# A minibinder against a Paenibacillus mucilaginosus glycerophosphodiester phosphodiesterase family protein

## The starting complex

The starting design was a 70-residue minibinder set against a glycerophosphodiester phosphodiesterase family protein from Paenibacillus mucilaginosus. All structures and binding effects described here were predicted by computation, and none was measured in a laboratory.

Target sequence: MKHYPDMYLDIDTKELDPAAIKKQYSMIKQIAEEVDPEILDRIIPEIYTPDMYDMVINIIPFQHVIYSIYMINDDDDTIIRFMNQHQIRVLATDPARLTGDFLNKLKENSITVYAFTVNSQSDFASLKAAGVHGVYTDFLPPC

Starting binder sequence: MADIDIRFEGSSMEITATEPLTAEDKARVLREALDKIRANGDERGLLFLDFSSPKPRRLVPDPDSLPAFR

Folding the sequences together gives this model.
Amino acid sequence: MKHYPDMYLDIDTKELDPAAIKKQYSMIKQIAEEVDPEILDRIIPEIYTPDMYDMVINIIPFQHVIYSIYMINDDDDTIIRFMNQHQIRVLATDPARLTGDFLNKLKENSITVYAFTVNSQSDFASLKAAGVHGVYTDFLPPC
Amino acid sequence: MADIDIRFEGSSMEITATEPLTAEDKARVLREALDKIRANGDERGLLFLDFSSPKPRRLVPDPDSLPAFR
């Protein structure tokens, strides 16, 4: 029975080493199971590479992830193909990566986009007008 | 041992610490975040937990983006 509202937890562990990834997500699994096993449906991990995706899903089969692409060199079509292949619907990256052509393709594929790090209200407004769905920020107030 | 402050503001969670988080600190902060979600009957949002930095960073989502996680 799922009684949680639309409250989710975006977790960015920043781990890139396979042993560290396994250790961190094993801890996440243990804590979530102690709190409420059904709460795993509210946890949204940030994933940096296809290899990390495979490792993390093997530990916890998360229903949703955020694909954070700032560390990979894949082109627009490769990124979208991977996301569609795995039903990943949320992407995070820096604003410079979000060319107009890429944003159009992301919109056509119904992909939600978050940008980081955005610390000016005018930059946030411009990104929102271009189709970005939210930002990571040091200073801007929550909605 | 770091002094850790966790603050919730709307759909945002901010972690302030005097030192980098240990593994024990990460587990505690995670549990507090999950307890917040469990206790939060009517609110909508996307909390952001960043394990790598003592300086808080927050996510400001468009509320219309939350259905992507359903």

The binder's third strand, from Gly45 to Asp50, paired with the target's backbone between Asp6 and Asp12, and its fourth strand paired with target Val135 and Thr137. Its first helix lay across a largely hydrophobic target surface including Ile28, Ile31, Val35 and Ile39. A short second helix ended near target Tyr8 and His64. Each design was compared with the parent sequence, meaning the best one found up to that point.

## The helices and the loop before strand 3

Lysine in place of binder Glu43 was predicted to be roughly equivalent to the parent sequence. Both residues only grazed target Pro5, Asp6 and Met7, which probably explains why reversing the charge mattered so little.

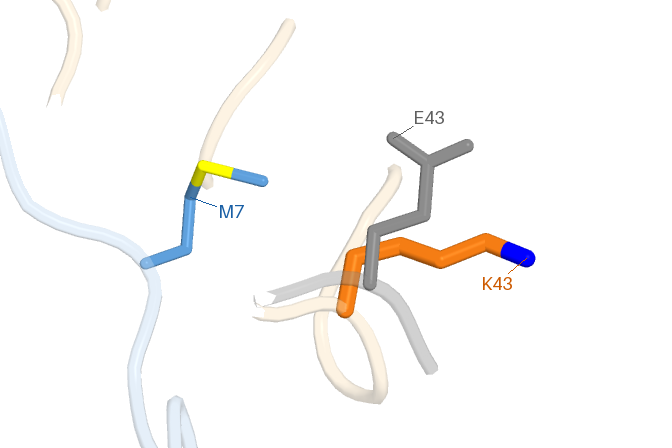
Lysine in place of Glu43 near target Met7, with the old side chain gray, the new one orange and target residues blue. Throughout, dashed lines are the polar contacts of just the one model drawn; the text follows the consensus of the predictions, so the two can differ.

When tryptophan in place of binder Leu30 and tyrosine in place of Leu47 were introduced together, predicted binding weakened sharply. Leu30 had rested against target Ile28 and Ile31, whereas tryptophan left Ile31 for Ile11 and Thr13. Tyr47 kept the strand pairing but lost target Leu9. The rings may have been too bulky, though neither could be blamed individually.

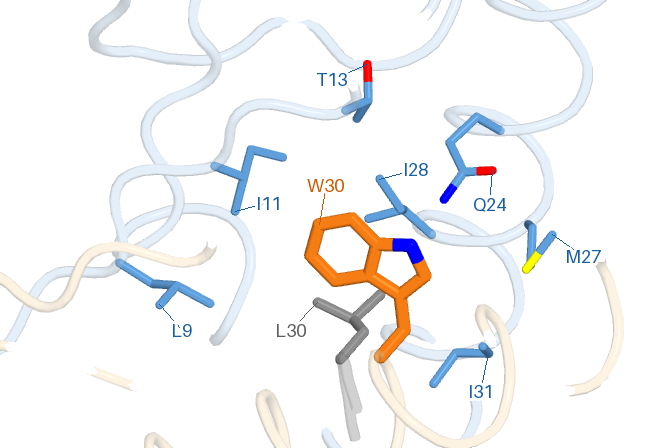
Tryptophan in place of Leu30, with target Ile11, Thr13, Ile28 and Ile31.

With tyrosine in place of binder Asp35 and glutamine in place of Ser65, the modelled grip was about as tight as the parent's. Tyrosine made fuller contact with target Val35, while glutamine traded serine's hydrogen bond to target Tyr114 for one to His133.

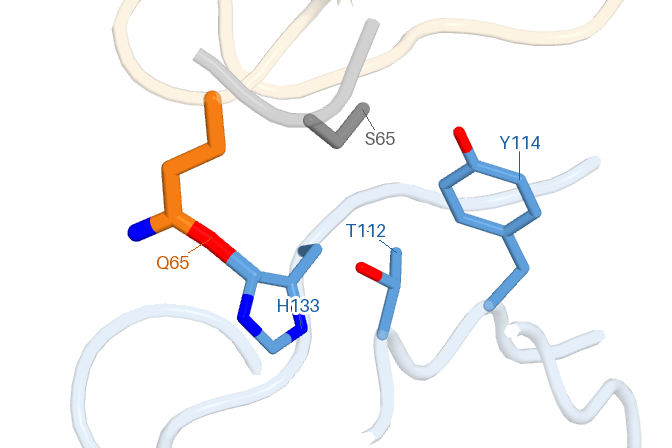
Glutamine in place of Ser65, with target Thr112, Tyr114 and His133.

Predicted affinity after leucine in place of binder Ile37 and asparagine in place of Arg58 was essentially unchanged. Leucine kept a similar hydrophobic seat among target Met7, Ile39 and Arg42. Asparagine lost arginine's hydrogen bonds to the backbone of target Phe139 and Leu140, but retained the main-chain pairing with Thr137, perhaps the more important interaction.

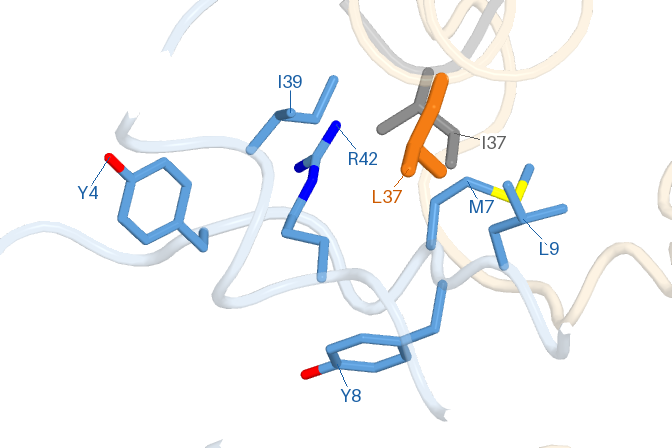
Leucine in place of Ile37, with target Met7, Tyr8, Leu9, Ile39 and Arg42.

Versus the parent sequence, serine in place of binder Arg44 was expected to bind about equally well. The small, neutral residue still touched target Asp6, suggesting that this loop position needed no positive charge.

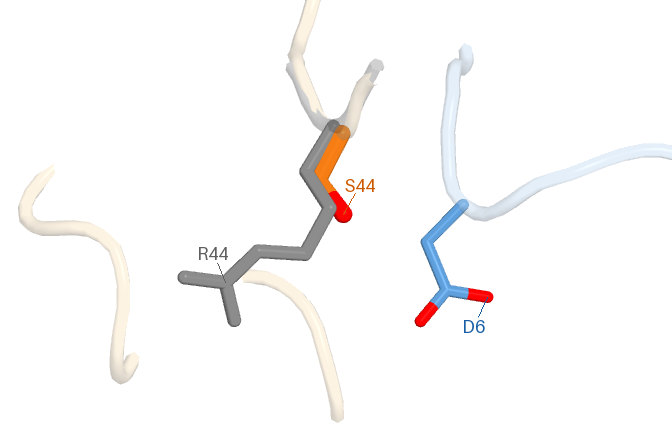
Serine in place of Arg44, beside target Asp6.

Leucine in place of binder Ser65 was comparable to the parent in predicted binding. It stayed against target His133 but gave up the hydrogen bond to Tyr114. Glutamine had also done without that bond, which therefore appeared dispensable.

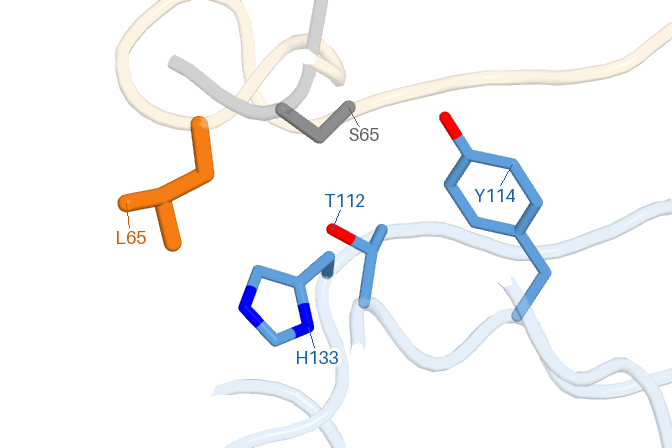
Leucine in place of Ser65, with target Thr112, Tyr114 and His133.

When histidine was introduced in place of binder Leu34, predicted binding weakened. Leucine had nestled among target Ala32, Val35, Ile39 and Ile43. Histidine lost Ala32 and Ile43 and formed a hydrogen bond to Asp36, apparently a poor exchange for hydrophobic burial. None of the substitutions so far was kept.

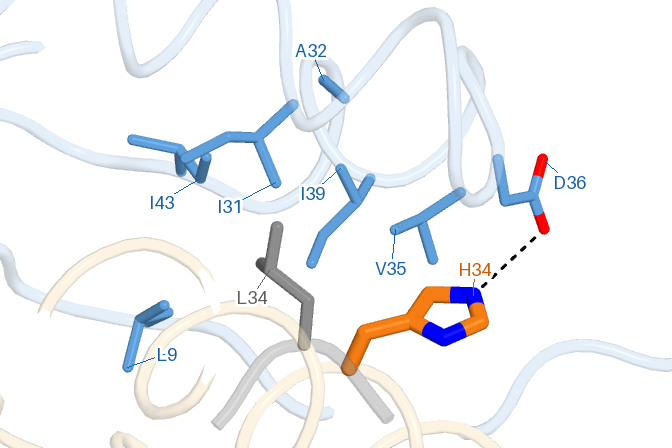
Histidine in place of Leu34, with target Ala32, Val35, Asp36, Ile39 and Ile43.

## Helix 1 and the paired strands

With glutamine in place of binder Ala23 and tyrosine in place of Phe48, the binder was predicted to grip more tightly than its parent. Alanine had made no lasting contact, whereas glutamine reached target Lys23 and hydrogen-bonded to Gln24. Tyrosine preserved the ring's contacts with target Asp10, Asp12 and Tyr136 and added a hydrogen bond to Asp12, as suits a hydroxyl among carboxylates. Either substitution could have supplied the gain, and both entered the parent sequence.

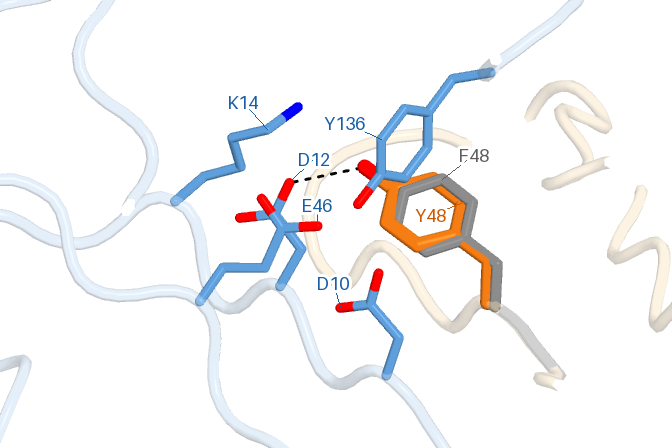
Tyrosine in place of Phe48, with target Asp10, Asp12 and Tyr136.

Computed affinity after phenylalanine in place of binder Asp62 stayed about the same. The backbone bond to target His133 persisted, and the ring reached Phe124, Lys128 and Val132. Binder Val60 meanwhile lost target Phe124, possibly offsetting the added contact.

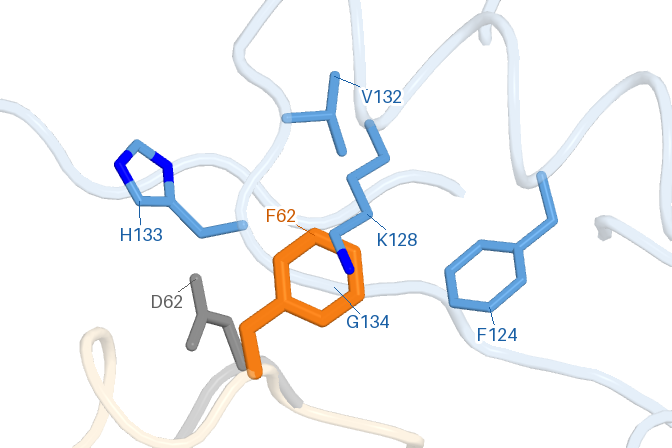
Phenylalanine in place of Asp62, with target Phe124, Lys128, Val132 and His133.

Versus the parent, tryptophan in place of binder Leu34 with phenylalanine in place of Leu47 was predicted to bind far worse. Tryptophan left target Leu9, Ala32, Val35 and Ile43 for the charged Asp36, Glu38 and Arg42, keeping only Ile39. Phe47 lost target Leu9, as Tyr47 had. The histidine result suggested that position 34 contributed, but the shares could not be separated.

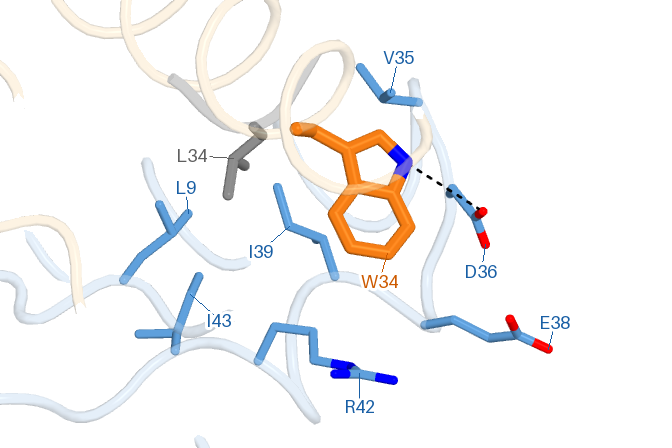
Tryptophan in place of Leu34, with target Val35, Asp36, Glu38, Ile39 and Arg42.

Proline in place of binder Arg44 with glutamate in place of Asp62 came out level with the parent in the predictions. Proline gave up the salt bridge arginine made to target Asp6 in this parent, while the longer acid gained one to target Lys128. Such peripheral charge pairs may be worth little because water competes for them.

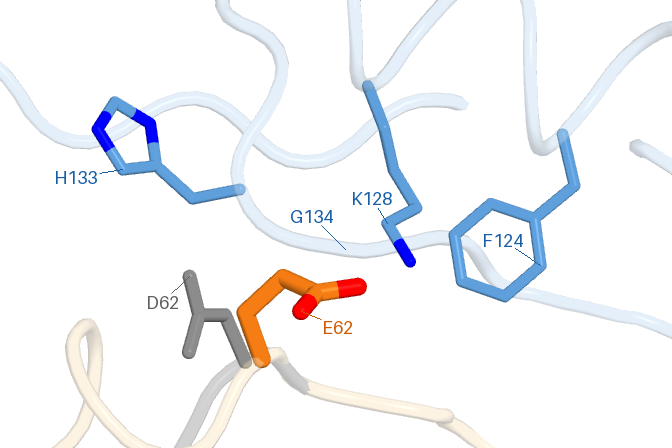
Glutamate in place of Asp62, with target Phe124, Lys128 and His133.

When lysine was introduced in place of binder Leu30, predicted binding fell steeply. Lysine still touched target Ile28 and Ile31 and added a hydrogen bond to Gln24, but binder Leu34 lost target Leu9 and Val35. Placing a charge in this hydrophobic patch was probably costly and seemed to unsettle the helix. Together with the tryptophan design, this suggested a site suited to a compact nonpolar residue.

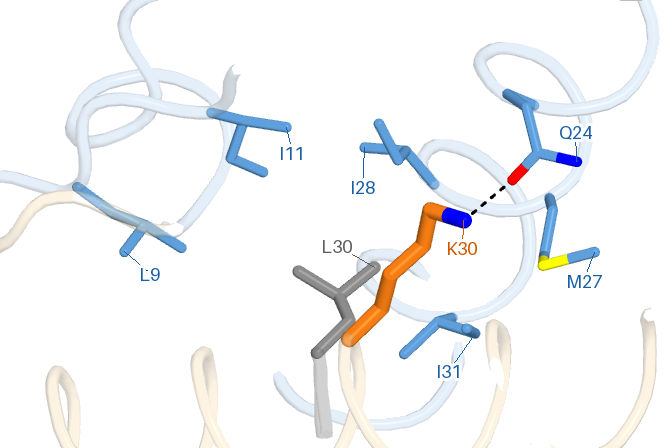
Lysine in place of Leu30, with target Gln24, Met27, Ile28 and Ile31.

## The edges of the sheet and the neighbouring helices

With glutamate in place of binder Asp35 and proline in place of Arg44, the expected grip was about that of the parent. Glutamate, like aspartate, merely brushed target Val35, and proline stayed beside target Asp6 without the salt bridge.

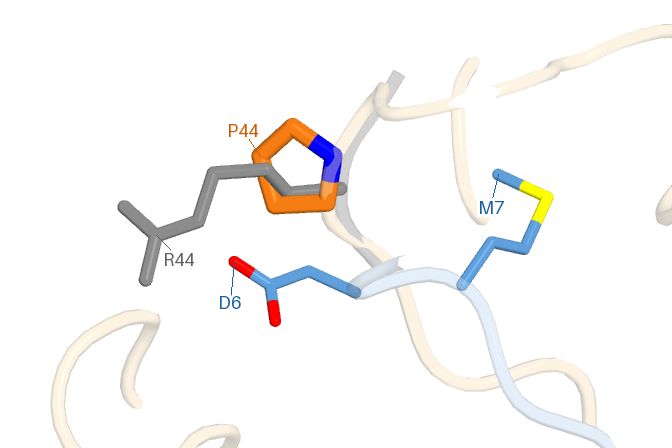
Proline in place of Arg44, with target Asp6 and Met7.

Predicted affinity after proline alone in place of binder Arg44 was essentially unchanged. With no second substitution to compensate, this supported the view that the salt bridge to target Asp6 added little. The parent still differed from the start only by Gln23 and Tyr48.

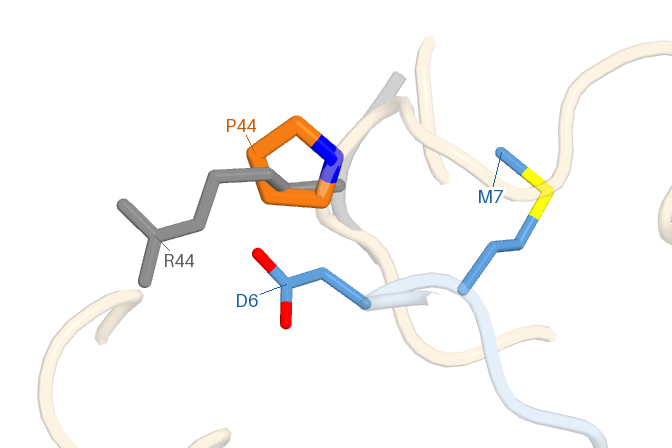
Proline alone in place of Arg44, near target Asp6 and Met7.

Versus the parent sequence, valine in place of binder Pro61 was predicted to bind better. Valine kept the contact with target Tyr114 and added Gly134, while binder Leu59 and Val60 picked up target Asp10 and Pro142. A few nearby contacts were lost. Beta-branched valine suits a strand better than proline does, so it may have helped the fourth strand settle against the target. Val61 was carried forward.

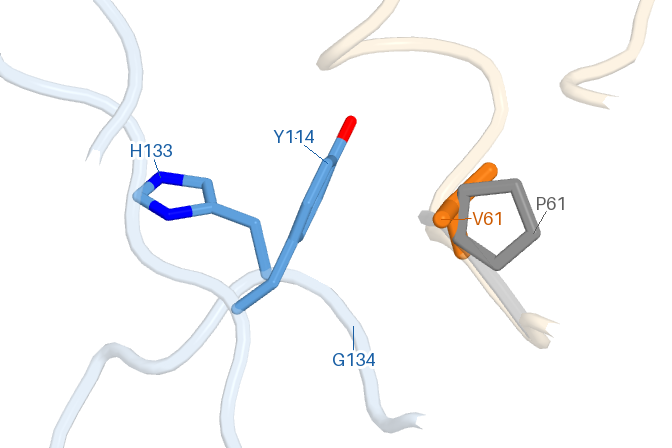
Valine in place of Pro61, with target Tyr114, His133 and Gly134.

Glutamine in place of both binder Phe51 and Phe69 was predicted to be weaker than the new parent. Gln51 kept its backbone bond to target Asp12 but lost Gln24 and Met27. Gln69 abandoned the hydrophobic cluster of target Tyr8, Ile44, Ile66 and Val90 and touched Asp6 instead. Lost aromatic packing was the likely cause, though either site might have dominated.

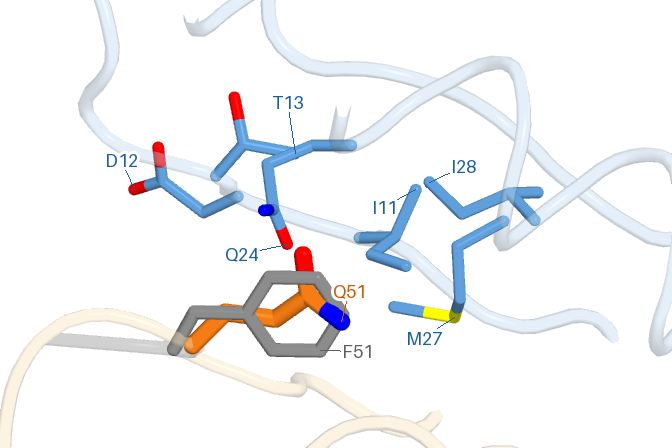
Glutamine in place of Phe51, with target Ile11, Thr13, Gln24 and Met27.

When glutamate in place of binder Asp35 and tyrosine in place of Lys36 were introduced, modelled binding stayed about the same. Glutamate now leaned on target Val35, and tyrosine reached target Met7 where lysine had had no regular partner. Binder Leu47 lost Met7, so the contact may simply have changed hands.

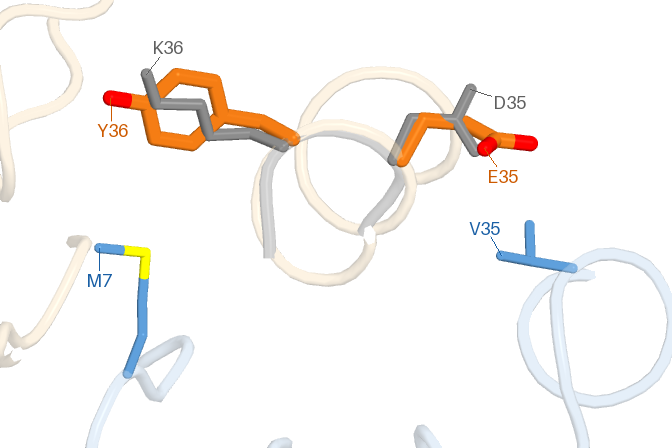
Glutamate in place of Asp35 and tyrosine in place of Lys36, with target Met7 and Val35.

With glutamate in place of binder Asp64, the predicted grip was about as tight as the parent's. Neither acid made persistent contact with the target, so the extra length presumably had nothing to act on.

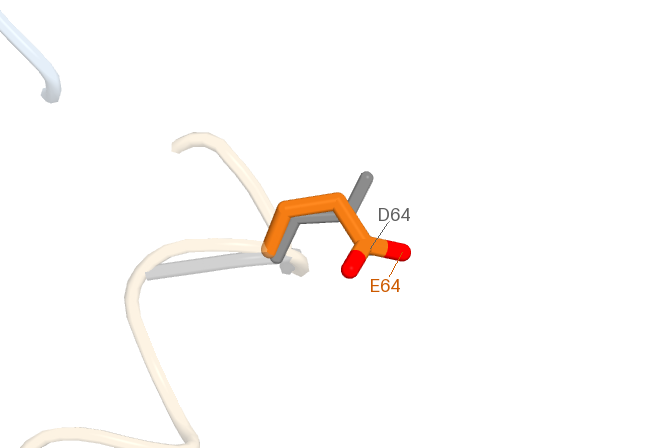
Glutamate in place of Asp64, with no target residue close enough to be drawn.

Predicted affinity after glutamate in place of binder Gly45 was reduced. The backbone bonds to target Asp6 and Tyr8 survived, so the contacts did not explain the loss. Repulsion from Asp6 or strain where glycine's flexibility had been useful were possibilities. Glycine was retained.

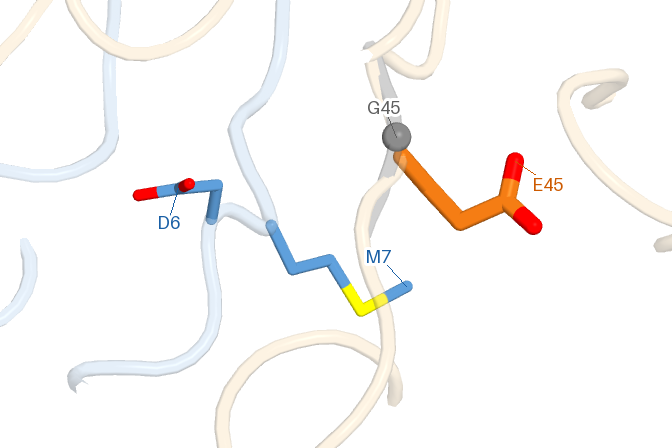
Glutamate in place of Gly45, with target Asp6 and Met7.

## What the target wants from a binder

The best design carried glutamine in place of Ala23, tyrosine in place of Phe48 and valine in place of Pro61. It was predicted to bind better than the starting design, with a confidently modelled interface.

Final binder sequence: MADIDIRFEGSSMEITATEPLTQEDKARVLREALDKIRANGDERGLLYLDFSSPKPRRLVVDPDSLPAFR

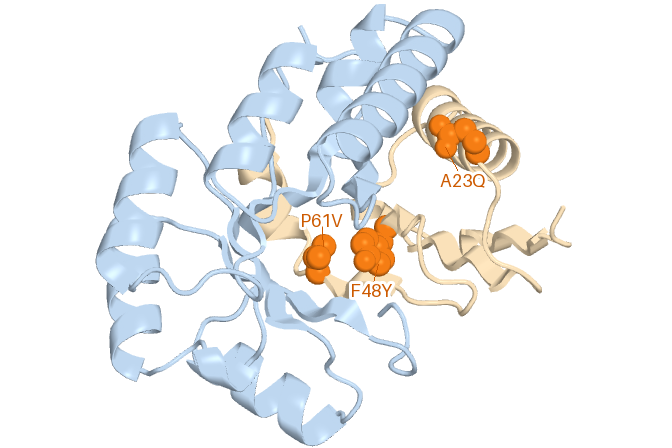
The whole final complex, with the target pale blue, the binder pale orange and side chains that differ from the start as orange spheres.

The predictions favored two binder strands paired with the target's backbone, with glycine at binder position 45 and valine rather than proline at 61. On the first helix, they favored leucine at 30 and 34, facing the hydrophobic surface around target Ile28, Ile31 and Ile39. Leucine at 47 and phenylalanine at 51 and 69 also looked worth keeping, although each was changed only alongside another substitution. Gln23 and Tyr48 were favored as a pair, offering hydrogen bonds to target Gln24 and Asp12.

Binder positions 35, 43, 44, 62, 64 and 65 tolerated the substitutions tried, and extra contacts or salt bridges there brought no clear predicted gain. The models argued against glutamate at 45, against stripping both rings from 51 and 69, and above all against charged, polar or bulky aromatic side chains in the sites held by Leu30 and Leu34.